# Editing an antibody Fv against a Streptomyces carrier domain

The surface this antibody covered was mostly helical, with small hydrophobic side chains and a phenylalanine lying among polar and charged groups, some on adjoining loops. It belonged to a carrier domain-containing protein from Streptomyces. Every structure and binding outcome described here was computed, and none was measured.

Target sequence: MFNGAANEAFSDVDGISRVIGAEMGDILSRVPLTPDEDFAASGGDSLRAVDLINRLVDRWHPVEGDAAERLRAALVTAVFDQATPGHLAAVVVAESRPPAT

Starting Fv: VH: EVQLQQSGPELVKPGASVKMSCKASGYDFTWDLMHWVKQKPGQGLEWIGYILRALDLIKYNEKFKGKATLTSDKSSSTAYMELSSLTSEDSAVYYCARLKGPGYWGQGTLVTVSA VL: DIVMTQSPATLSVTPGDRVSLSCRASQSIERVLHWYRQKSHESPRLLIKYTNKLESGIPSRFSGSGSGSDFTLSINSVEPEDVGVYYCQNRLDAYMTFGSGTKLEIK

Predicted complex (target, then binder):
């Protein structure tokens, strides 16, 4: 099995979206959400939203620091705006890029 | 239905502060982002920040740190923004907005800073 | 911060014209780009979310395209009611910046 989850997560928006959809499904005790399915409309509540944010930060930036804090802030904004696997995958990809100079 | 009702226009002097309100109805505003947006006459929209009451979280555009202060009161379902140390550059319409879904905007509060 | 740049600043057109409005992000925002129209004396109204998904009630003459850092709003046959200022908005990160706007007017 490929042992490079961090690489796969940072290099492929579609792959990251599938991982996030699976995390959402696990939290909601259902099959993975598709890229356009909304977490809240699928039964997600505020506590599950916080759980989701924590899982995603731990997966893509498990070490505390500026990068983890930036990802958390962006995920909080996105999750409470519209939490779809596609949207959150875009956030993860964007926060994996080096800051612009 | 979601409605955001903002306080009326303000005419204020340079150096003063002003506090405006945005009363939310038709949803539980504590679990949604309440955004504030500035629009100077004839100019574009400028994002100020948001408050998320349920998590006691406030996020500011760096440009507005020290200028704007966001608060809210759950019992009245009202969000507030205070602008301090007013100058002519602060003369604008200020919107509160719930951007989730189709987006719901207040009618705007006109602030005019005049000597 | 991600800067959103719109062009042209003003677009004067005749009803029935096909028009395109440009929005460029200073960094990739993937497809997390929304379009608004603000009519005179009104609050902005959401037209398109996620680059190309029309909001309910928005006429099919509106469409959006692009990805990464370059985005386009198109109106395939402008009608008089389409006058207003069009804004793009970054919805990707915690700083939900707007573009400078494109004013659409009828000539």
């Amino acid at each position: 099995m490929f042992n490079g989850a961090a690489n796969e997560a940072f290099s492929d928006v579609d792959g990251i979206s599938r991982v996030i959809g699976a995390e959402m499904g696990d939290i909601l005790s259902r099959v993975p959400l598709t890229p356009d399915e909304d977490f809240a409309a699928s039964g997600g509540d505020s506590l599950r939203a916080v759980d989701l944010i924590n899982r995603l930060v731990d997966r893509w930036h498990p070490v505390e620091g500026d990068a983890a804090e930036r990802l958390r802030a962006a995920l909080v904004t996105a999750v409470f705006d519209q939490a779809t696997p596609g949207h959150l995958a875009a956030v993860v990809v964007a926060e994996s890029r080096p800051p612009a100079t | 239905e979601v409605q955001l009702q903002q306080s009326g226009p303000e005419l204020v002097k340079p150096g003063a502060s002003v506090k405006m309100s945005c009363k939310a109805s038709g949803y539980d505003f504590t679990w949604d982002l309440m955004h504030w947006v500035k629009q100077k006459p004839g100019q574009g929209l400028e994002w100020i920040g948001y408050i998320l009451r349920a998590l006691d979280l406030i996020k500011y555009n760096e440009k507005f740190k020290g200028k704007a202060t966001l608060t809210s009161d759950k019992s009245s379902s009202t969000a507030y923004m205070e602008l301090s140390s007013l100058t002519s550059e602060d003369s604008a319409v200020y919107y509160c907005a719930r951007l989730k879904g189709p987006g719901y905007w207040g009618q705007g509060t006109l602030v005019t800073v005049s000597a | 911060d991600i800067v959103m740049t719109q062009s042209p600043a003003t677009l004067s057109v005749t009803p029935g014209d096909r028009v395109s409005l440009s929005c460029r992000a200073s960094q990739s925002i993937e497809r997390v780009l929304h379009w608004y129209r603000q009519k005179s004396h009104e609050s902005p109204r959401l037209l398109i979310k996620y680059t190309n998904k029309l909001e309910s009630g928005i006429p099919s003459r509106f469409s959006g395209s692009g990805s990464g850092s370059d985005f386009t709003l198109s109106i395939n046959s402008v009608e008089p009611e389409d006058v207003g200022v069009y804004y793009c908005q970054n919805r990707l990160d915690a700083y939900m910046t707007f573009g400078s706007g494109t004013k659409l007017e009828i000539k």

Residues are numbered sequentially along each chain, not by an antibody scheme. Binder residues are marked VH or VL, and all others belong to the target.

At the start, VH covered Ser46, Val76, Thr77 and Phe80. VL lay across the helix bearing His87, Ala90, Val91 and Ala94, and formed salt bridges with Asp36, Asp81 and Arg97. Each variant was built on the working design, meaning the best so far, and compared with it.

## VH Leu33Tyr

VH Leu33, in CDR-H1, rested against Thr77 and Phe80. On a quick computational pass, tyrosine here seemed to hurt binding badly. The variant could not be placed on the target with confidence, so its contacts were unknown. A rigid ring may have been too bulky for the space leucine filled. Leucine stayed.

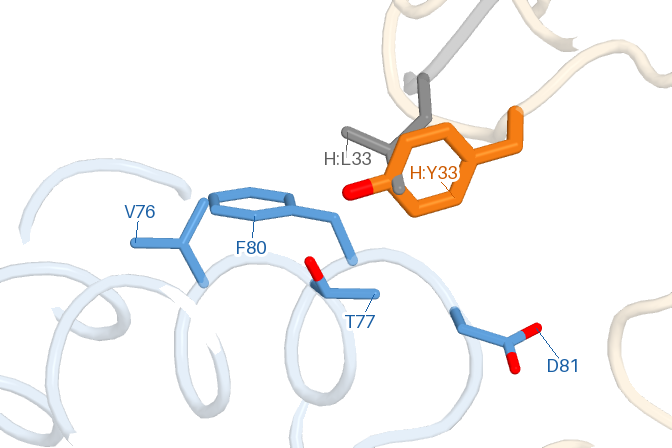
VH Leu33Tyr near Val76, Thr77, Phe80 and Asp81, with the old side chain gray, the new one orange and target residues blue. Only one of the repeated predictions is pictured each time, with dashes for its possible hydrogen bonds; the discussion ignores those that don't recur across predictions.

## VH Trp31Ser

VH Trp31, also in CDR-H1, lay against Ser46 and Phe80. The serine variant's predicted affinity, set against the working design, came out ahead. Serine only grazed those residues, so added contact did not explain the gain. Perhaps the large indole had kept neighbouring side chains from settling. The edit entered the working design.

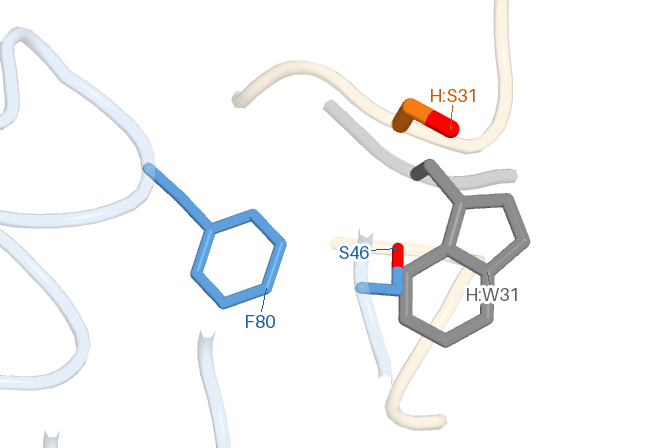
VH Trp31Ser beside Ser46 and Phe80.

## VH Leu33Trp/VL Lys53Arg

VH Leu33 now touched Asp81 as well as Thr77 and Phe80, while VL Lys53 in CDR-L2 formed a salt bridge with Asp36. By prediction, this variant probably bound the target far worse. No reliable binding arrangement emerged. Arginine preserved the positive charge, whereas tryptophan repeated the aromatic bulk of VH Leu33Tyr, making it the likelier cause, though neither edit was isolated. Both were discarded.

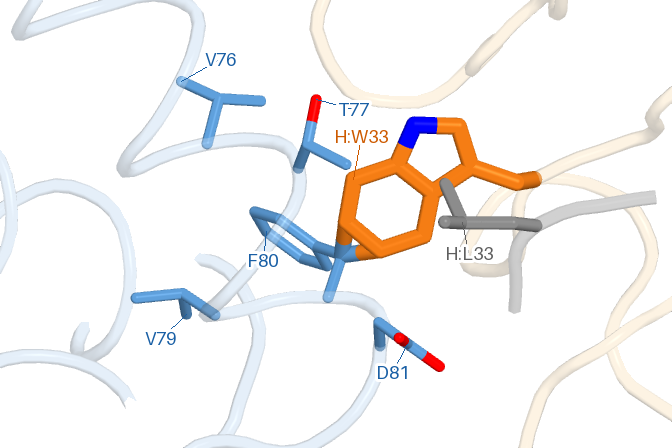
VH Leu33Trp with Val76, Thr77, Val79, Phe80 and Asp81.

## VH Ala54Phe/VL Met96Tyr

VH Ala54 in CDR-H2 scarcely reached Ser46, and VL Met96 in CDR-L3 leaned on Asp81. The variant's affinity was estimated to be higher than that of the working design.

VH Phe54 spread over Ser46, Leu47 and Phe80, while VL Tyr96 met Thr77 and hydrogen-bonded to Asp81. Elsewhere, VH His35 gained a hydrogen bond to Asp81, VH Lys100 settled against that same residue, and VL Ala94 reached Ala73. Covering a hydrophobic patch and giving a carboxylate polar partners could both have helped, so the credit could not be divided. Both edits were carried forward.

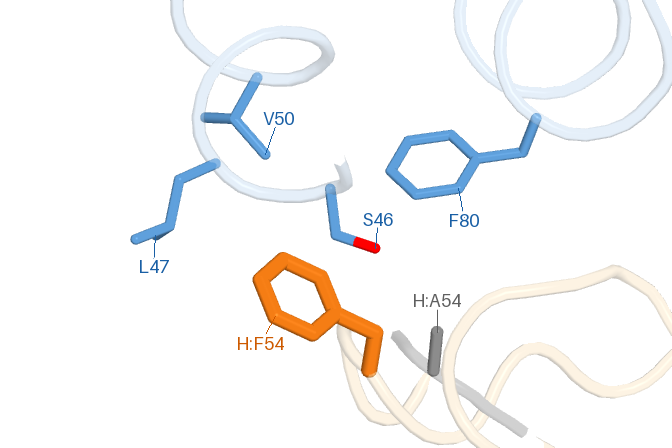
VH Ala54Phe with Ser46, Leu47, Val50 and Phe80.

## VH Leu55Val

VH Leu55, in CDR-H2, sat against Phe80. The valine substitution sharply reduced predicted affinity. Valine lost the ring and only brushed Val50 and Val76. The hydrogen bond from VH His35 to Asp81 also vanished, although VL Tyr50 gained one to Gln82. Being shorter and branched nearer the backbone, valine probably lacked the necessary reach. Leucine was retained.

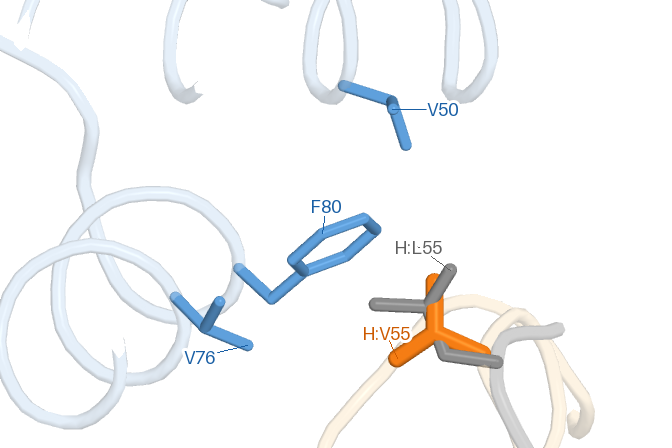
VH Leu55Val among Val50, Val76 and Phe80.

## VL Asp93Gln

VL Asp93, in CDR-L3, made only faint contact with Ala74, Thr77 and Glu95. A quick computational pass suggested that glutamine was binding-neutral. It skimmed Thr77, while neighbouring VL Ala94 gained contact with Ala74 and a backbone hydrogen bond involving Thr77. Removing a negative charge near Glu95 might have eased repulsion, but the position was apparently too loosely engaged to matter. The edit was not kept.

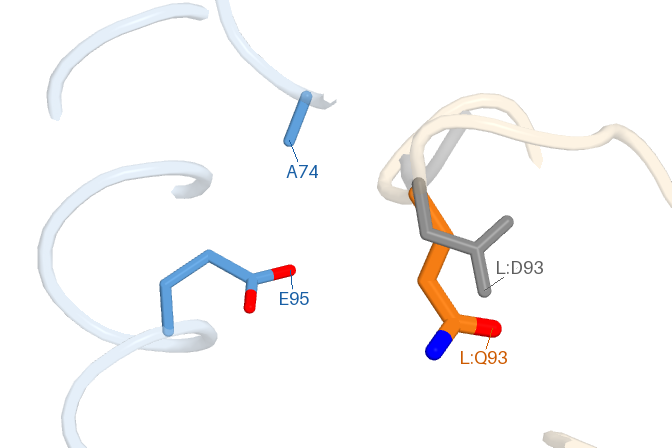
VL Asp93Gln near Ala74 and Glu95.

## VH Phe54Gln/VL Arg91Asn

VH Phe54 covered Ser46, Leu47 and Phe80. VL Arg91, in CDR-L3, made a salt bridge with Asp81 and a backbone hydrogen bond with His87. Against the working design, this variant's computed affinity came out far behind.

VH Gln54 hydrogen-bonded to Ser46 but gave up the hydrophobic contacts, and VL Asn91 merely grazed His87. VH Leu55 picked up Val50, but a hydrogen bond between VH Ser31 and Ser46 was lost, as was the salt bridge from VL Glu30 to Arg97. Losing either the aromatic cover or the charge pairing could have been costly. Neither edit survived.

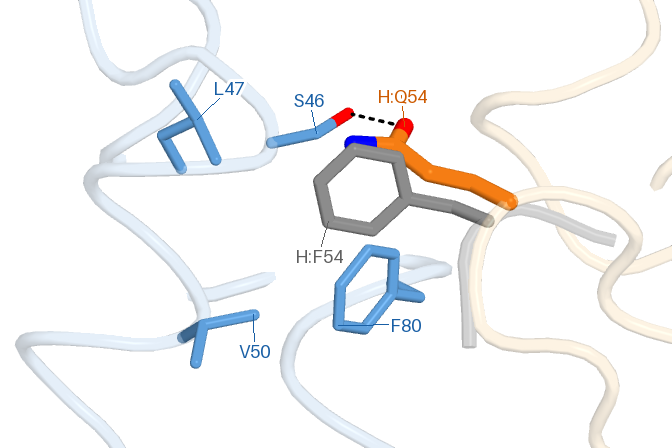
VH Phe54Gln with Ser46, Leu47, Val50 and Phe80.

## VL Thr51Ala/Ala94Val

VL Thr51 in CDR-L2 had no lasting contact with the target, and VL Ala94 touched Ala73. The modelled variant probably bound about equally well. VL Ala51 stayed clear of the target, while VL Val94 reached Ala74 as well as Ala73. That added hydrophobic contact may have been too small to count. The working design was unchanged.

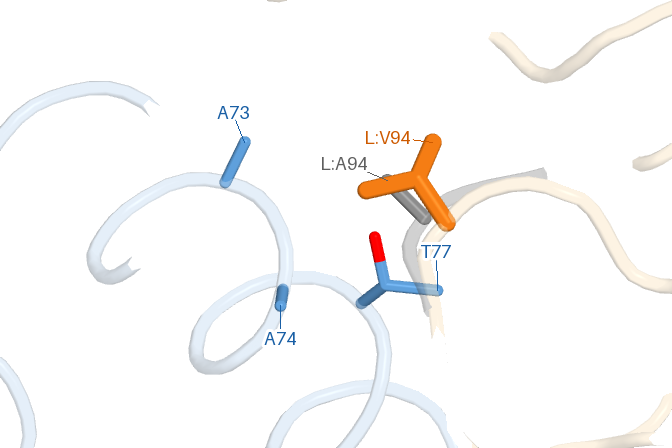
VL Ala94Val beside Ala73, Ala74 and Thr77.

## VL Asn52Ser/Ala94Val

VL Asn52, in CDR-L2, also lacked a steady target partner, while VL Ala94 lay against Ala73. The variant's affinity was estimated to be close to that of the working design. VL Val94 again spanned Ala73 and Ala74, and VL Ser52 found no partner. Exchanging small polar residues outside the contact surface presumably changed little. Neither edit was adopted.

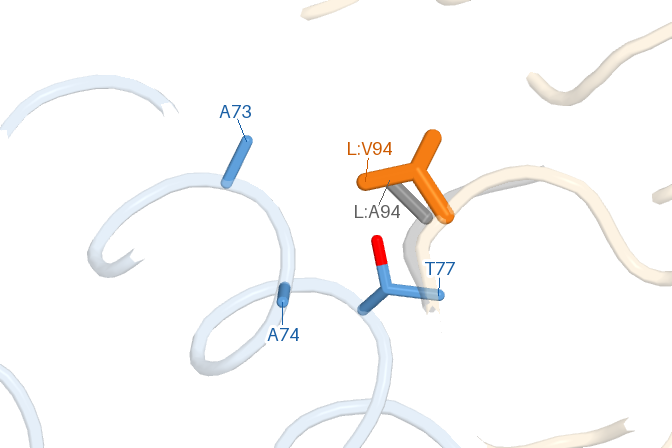
VL Ala94Val with Ala73, Ala74 and Thr77.

## VH Leu52Ile/Lys100Thr

VH Leu52 in CDR-H2 bordered Phe80, and VH Lys100 in CDR-H3 lay against Asp81. Together, the substitutions greatly reduced predicted affinity. VH Ile52 still touched Phe80, and VH Thr100 touched both Asp81 and Gln82, so the contacts alone did not explain the drop. Removing a positive charge beside Asp81 was one possible cause, and isoleucine's different branching was another. Both edits were dropped.

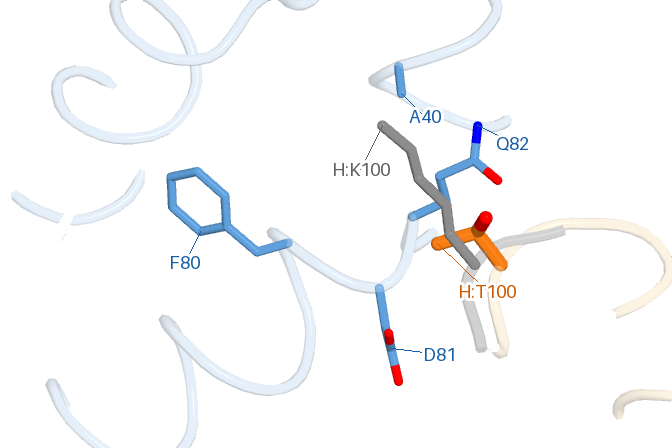
VH Lys100Thr with Ala40, Phe80, Asp81 and Gln82.

## VL Leu92Tyr

VL Leu92, in CDR-L3, nestled against the target's Ala90, Val91 and Ala94. On a quick computational pass, tyrosine seemed to hurt binding severely. It kept contact with both alanines and hydrogen-bonded to the backbone of target Ala94, but lost Val91. VH Leu57 also gained contact with Val76. A flat ring probably fitted this helix less snugly than branched leucine, and the new bond did not compensate. Leucine remained.

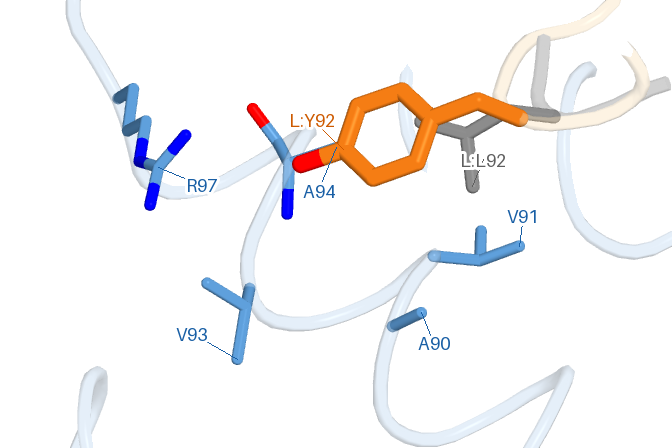
VL Leu92Tyr against the target's Ala90, Val91, Val93, Ala94 and Arg97.

## VH Phe54Leu/Lys100His

VH Phe54 lay over Ser46, Leu47 and Phe80, and VH Lys100 flanked Asp81. The variant's predicted affinity fell well behind that of the working design.

VH Leu54 hardly reached Ser46, and VH His100 touched Phe80 instead of Asp81. VH Leu33 and VH His35 also lost their interactions with Asp81, and VH Tyr50 lost its hydrogen bond to Thr77. A smaller hydrophobe and a shorter, largely neutral replacement for lysine may together have unsettled VH. Neither was retained.

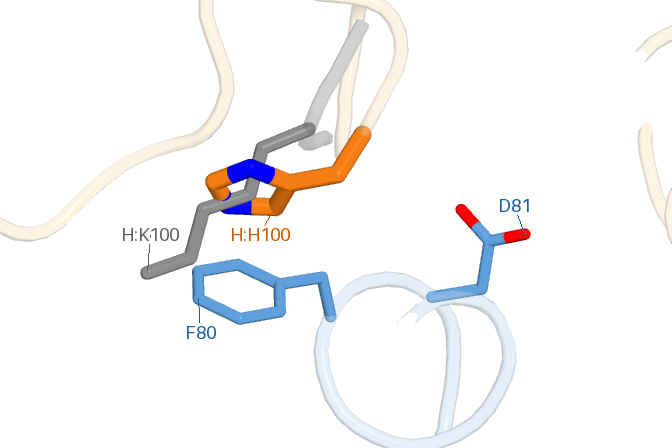
VH Lys100His near Phe80 and Asp81, with the old binder laid onto the new pose.

## VH Leu99Phe/VL Ala94Val

VH Leu99 in CDR-H3 just brushed Asp81, and VL Ala94 contacted Ala73. In the prediction, this variant probably bound about as well as the working design. VH Phe99 remained at the fringe of Asp81, and VL Val94 added Ala74 as before. The ring was apparently tolerated but found no useful surface to cover. The working design stood.

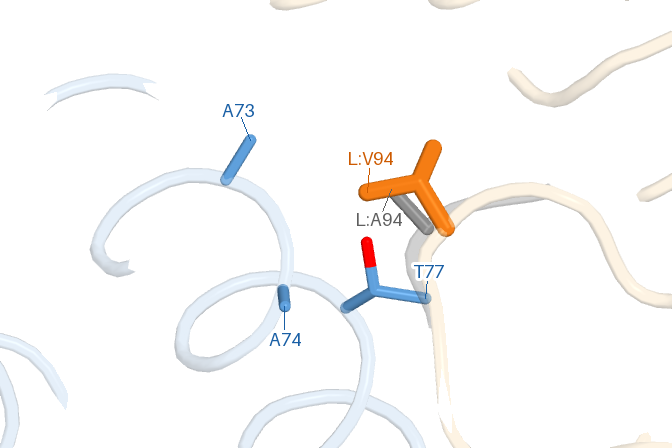
VL Ala94Val near Ala73, Ala74 and Thr77.

## VH Tyr50Phe/Phe54Leu

VH Tyr50, in CDR-H2, rested on Thr77 and hydrogen-bonded to it, while VH Phe54 covered Ser46, Leu47 and Phe80. The variant's affinity was estimated to be much lower than that of the working design.

Lacking a hydroxyl, VH Phe50 kept the contact but lost the bond, and VH Leu54 held only Phe80. VL Ala94 left Ala73, though VL Lys53 drew closer against Asp36. Both the missing hydroxyl and the reduced hydrophobic cover may have contributed. The edits were set aside.

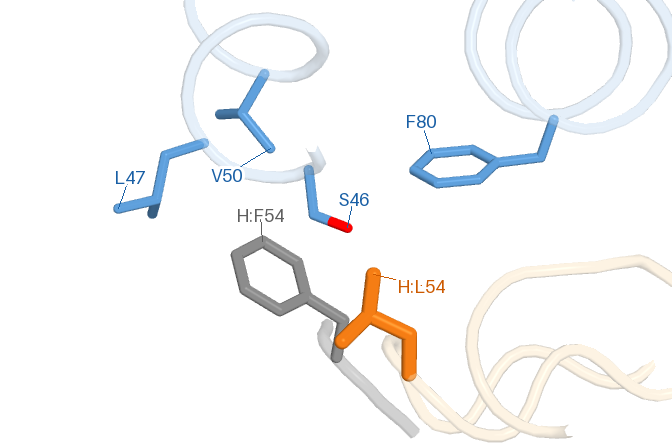
VH Phe54Leu with Ser46, Leu47, Val50 and Phe80.

## VL Ala94Val

VL Ala94, which touched Ala73, was here changed alone. The substitution was neutral with respect to predicted affinity. Valine again added Ala74, confirming that this extra contact brought no clear benefit and suggesting that the edits previously paired with it had also been near neutral. Alanine stayed.

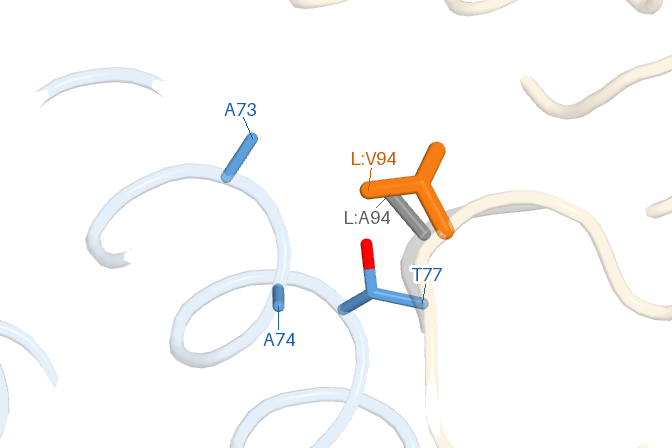
VL Ala94Val alongside Ala73, Ala74 and Thr77.

## VL Ser28Asp

VL Ser28, in CDR-L1, lay just within reach of Arg97. On a quick computational pass, aspartate seemed binding-neutral. It pressed against Arg97 and formed a salt bridge with it. That loop residue already had a partner in VL Glu30, and an exposed ion pair may scarcely have repaid the cost of displacing water. The edit was not adopted.

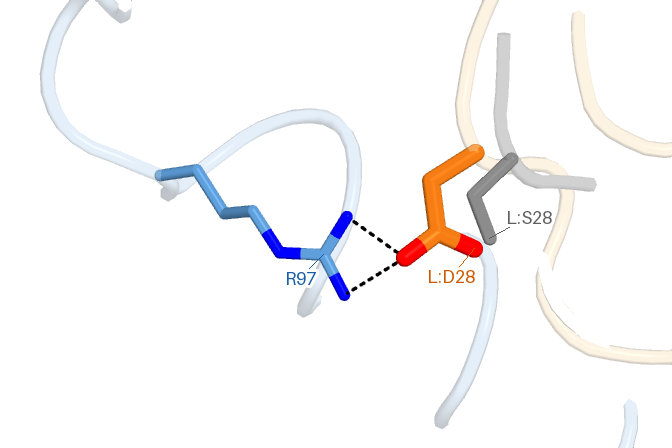
VL Ser28Asp beside Arg97.

## The resulting design

The best design combined VH Trp31Ser/Ala54Phe with VL Met96Tyr. It had a confidently modelled interface and was predicted to bind far better than the starting Fv.

Final Fv: VH: EVQLQQSGPELVKPGASVKMSCKASGYDFTSDLMHWVKQKPGQGLEWIGYILRFLDLIKYNEKFKGKATLTSDKSSSTAYMELSSLTSEDSAVYYCARLKGPGYWGQGTLVTVSA VL: DIVMTQSPATLSVTPGDRVSLSCRASQSIERVLHWYRQKSHESPRLLIKYTNKLESGIPSRFSGSGSGSDFTLSINSVEPEDVGVYYCQNRLDAYYTFGSGTKLEIK

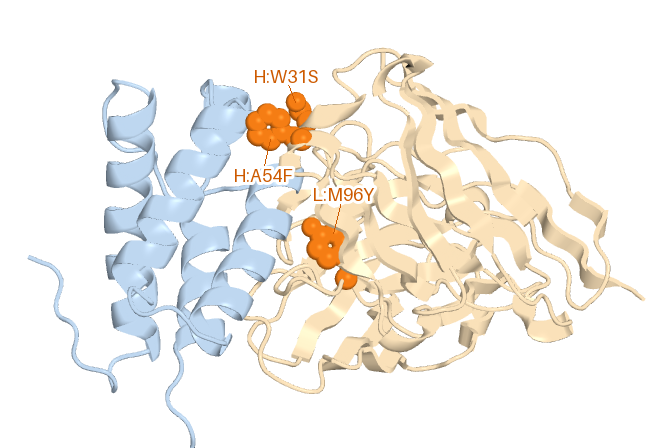
The whole final complex, with the target pale blue, the binder pale orange and side chains differing from the start as orange spheres.

## What this target wants from a binder

The predictions favored close hydrophobic cover of Phe80, supplied by leucines at VH 33, 52 and 55, with phenylalanine at VH 54 extending to Leu47. Every variant that replaced this phenylalanine fared much worse, though each carried a second edit. Beside Ser46, small polar VH Ser31 was preferred to tryptophan.

Around Asp81, the favored design offered positive charges and hydrogen-bonding groups through VH His35, VH Lys100, VL Arg91 and VL Tyr96, while VH Tyr50 gave Thr77 a hydroxyl partner. Branched VL Leu92 suited the helix around Val91, VL Tyr50 engaged His87, and VL Glu30 and VL Lys53 matched the charges of Arg97 and Asp36.

The predictions argued against aromatic bulk at VH 33 or VL 92, against shortening VH 55 and, less directly, against removing the charges and hydrogen bonds around Asp81 and Thr77. Extra peripheral contacts from VL 28 or VL 94 were tolerated but brought no predicted gain.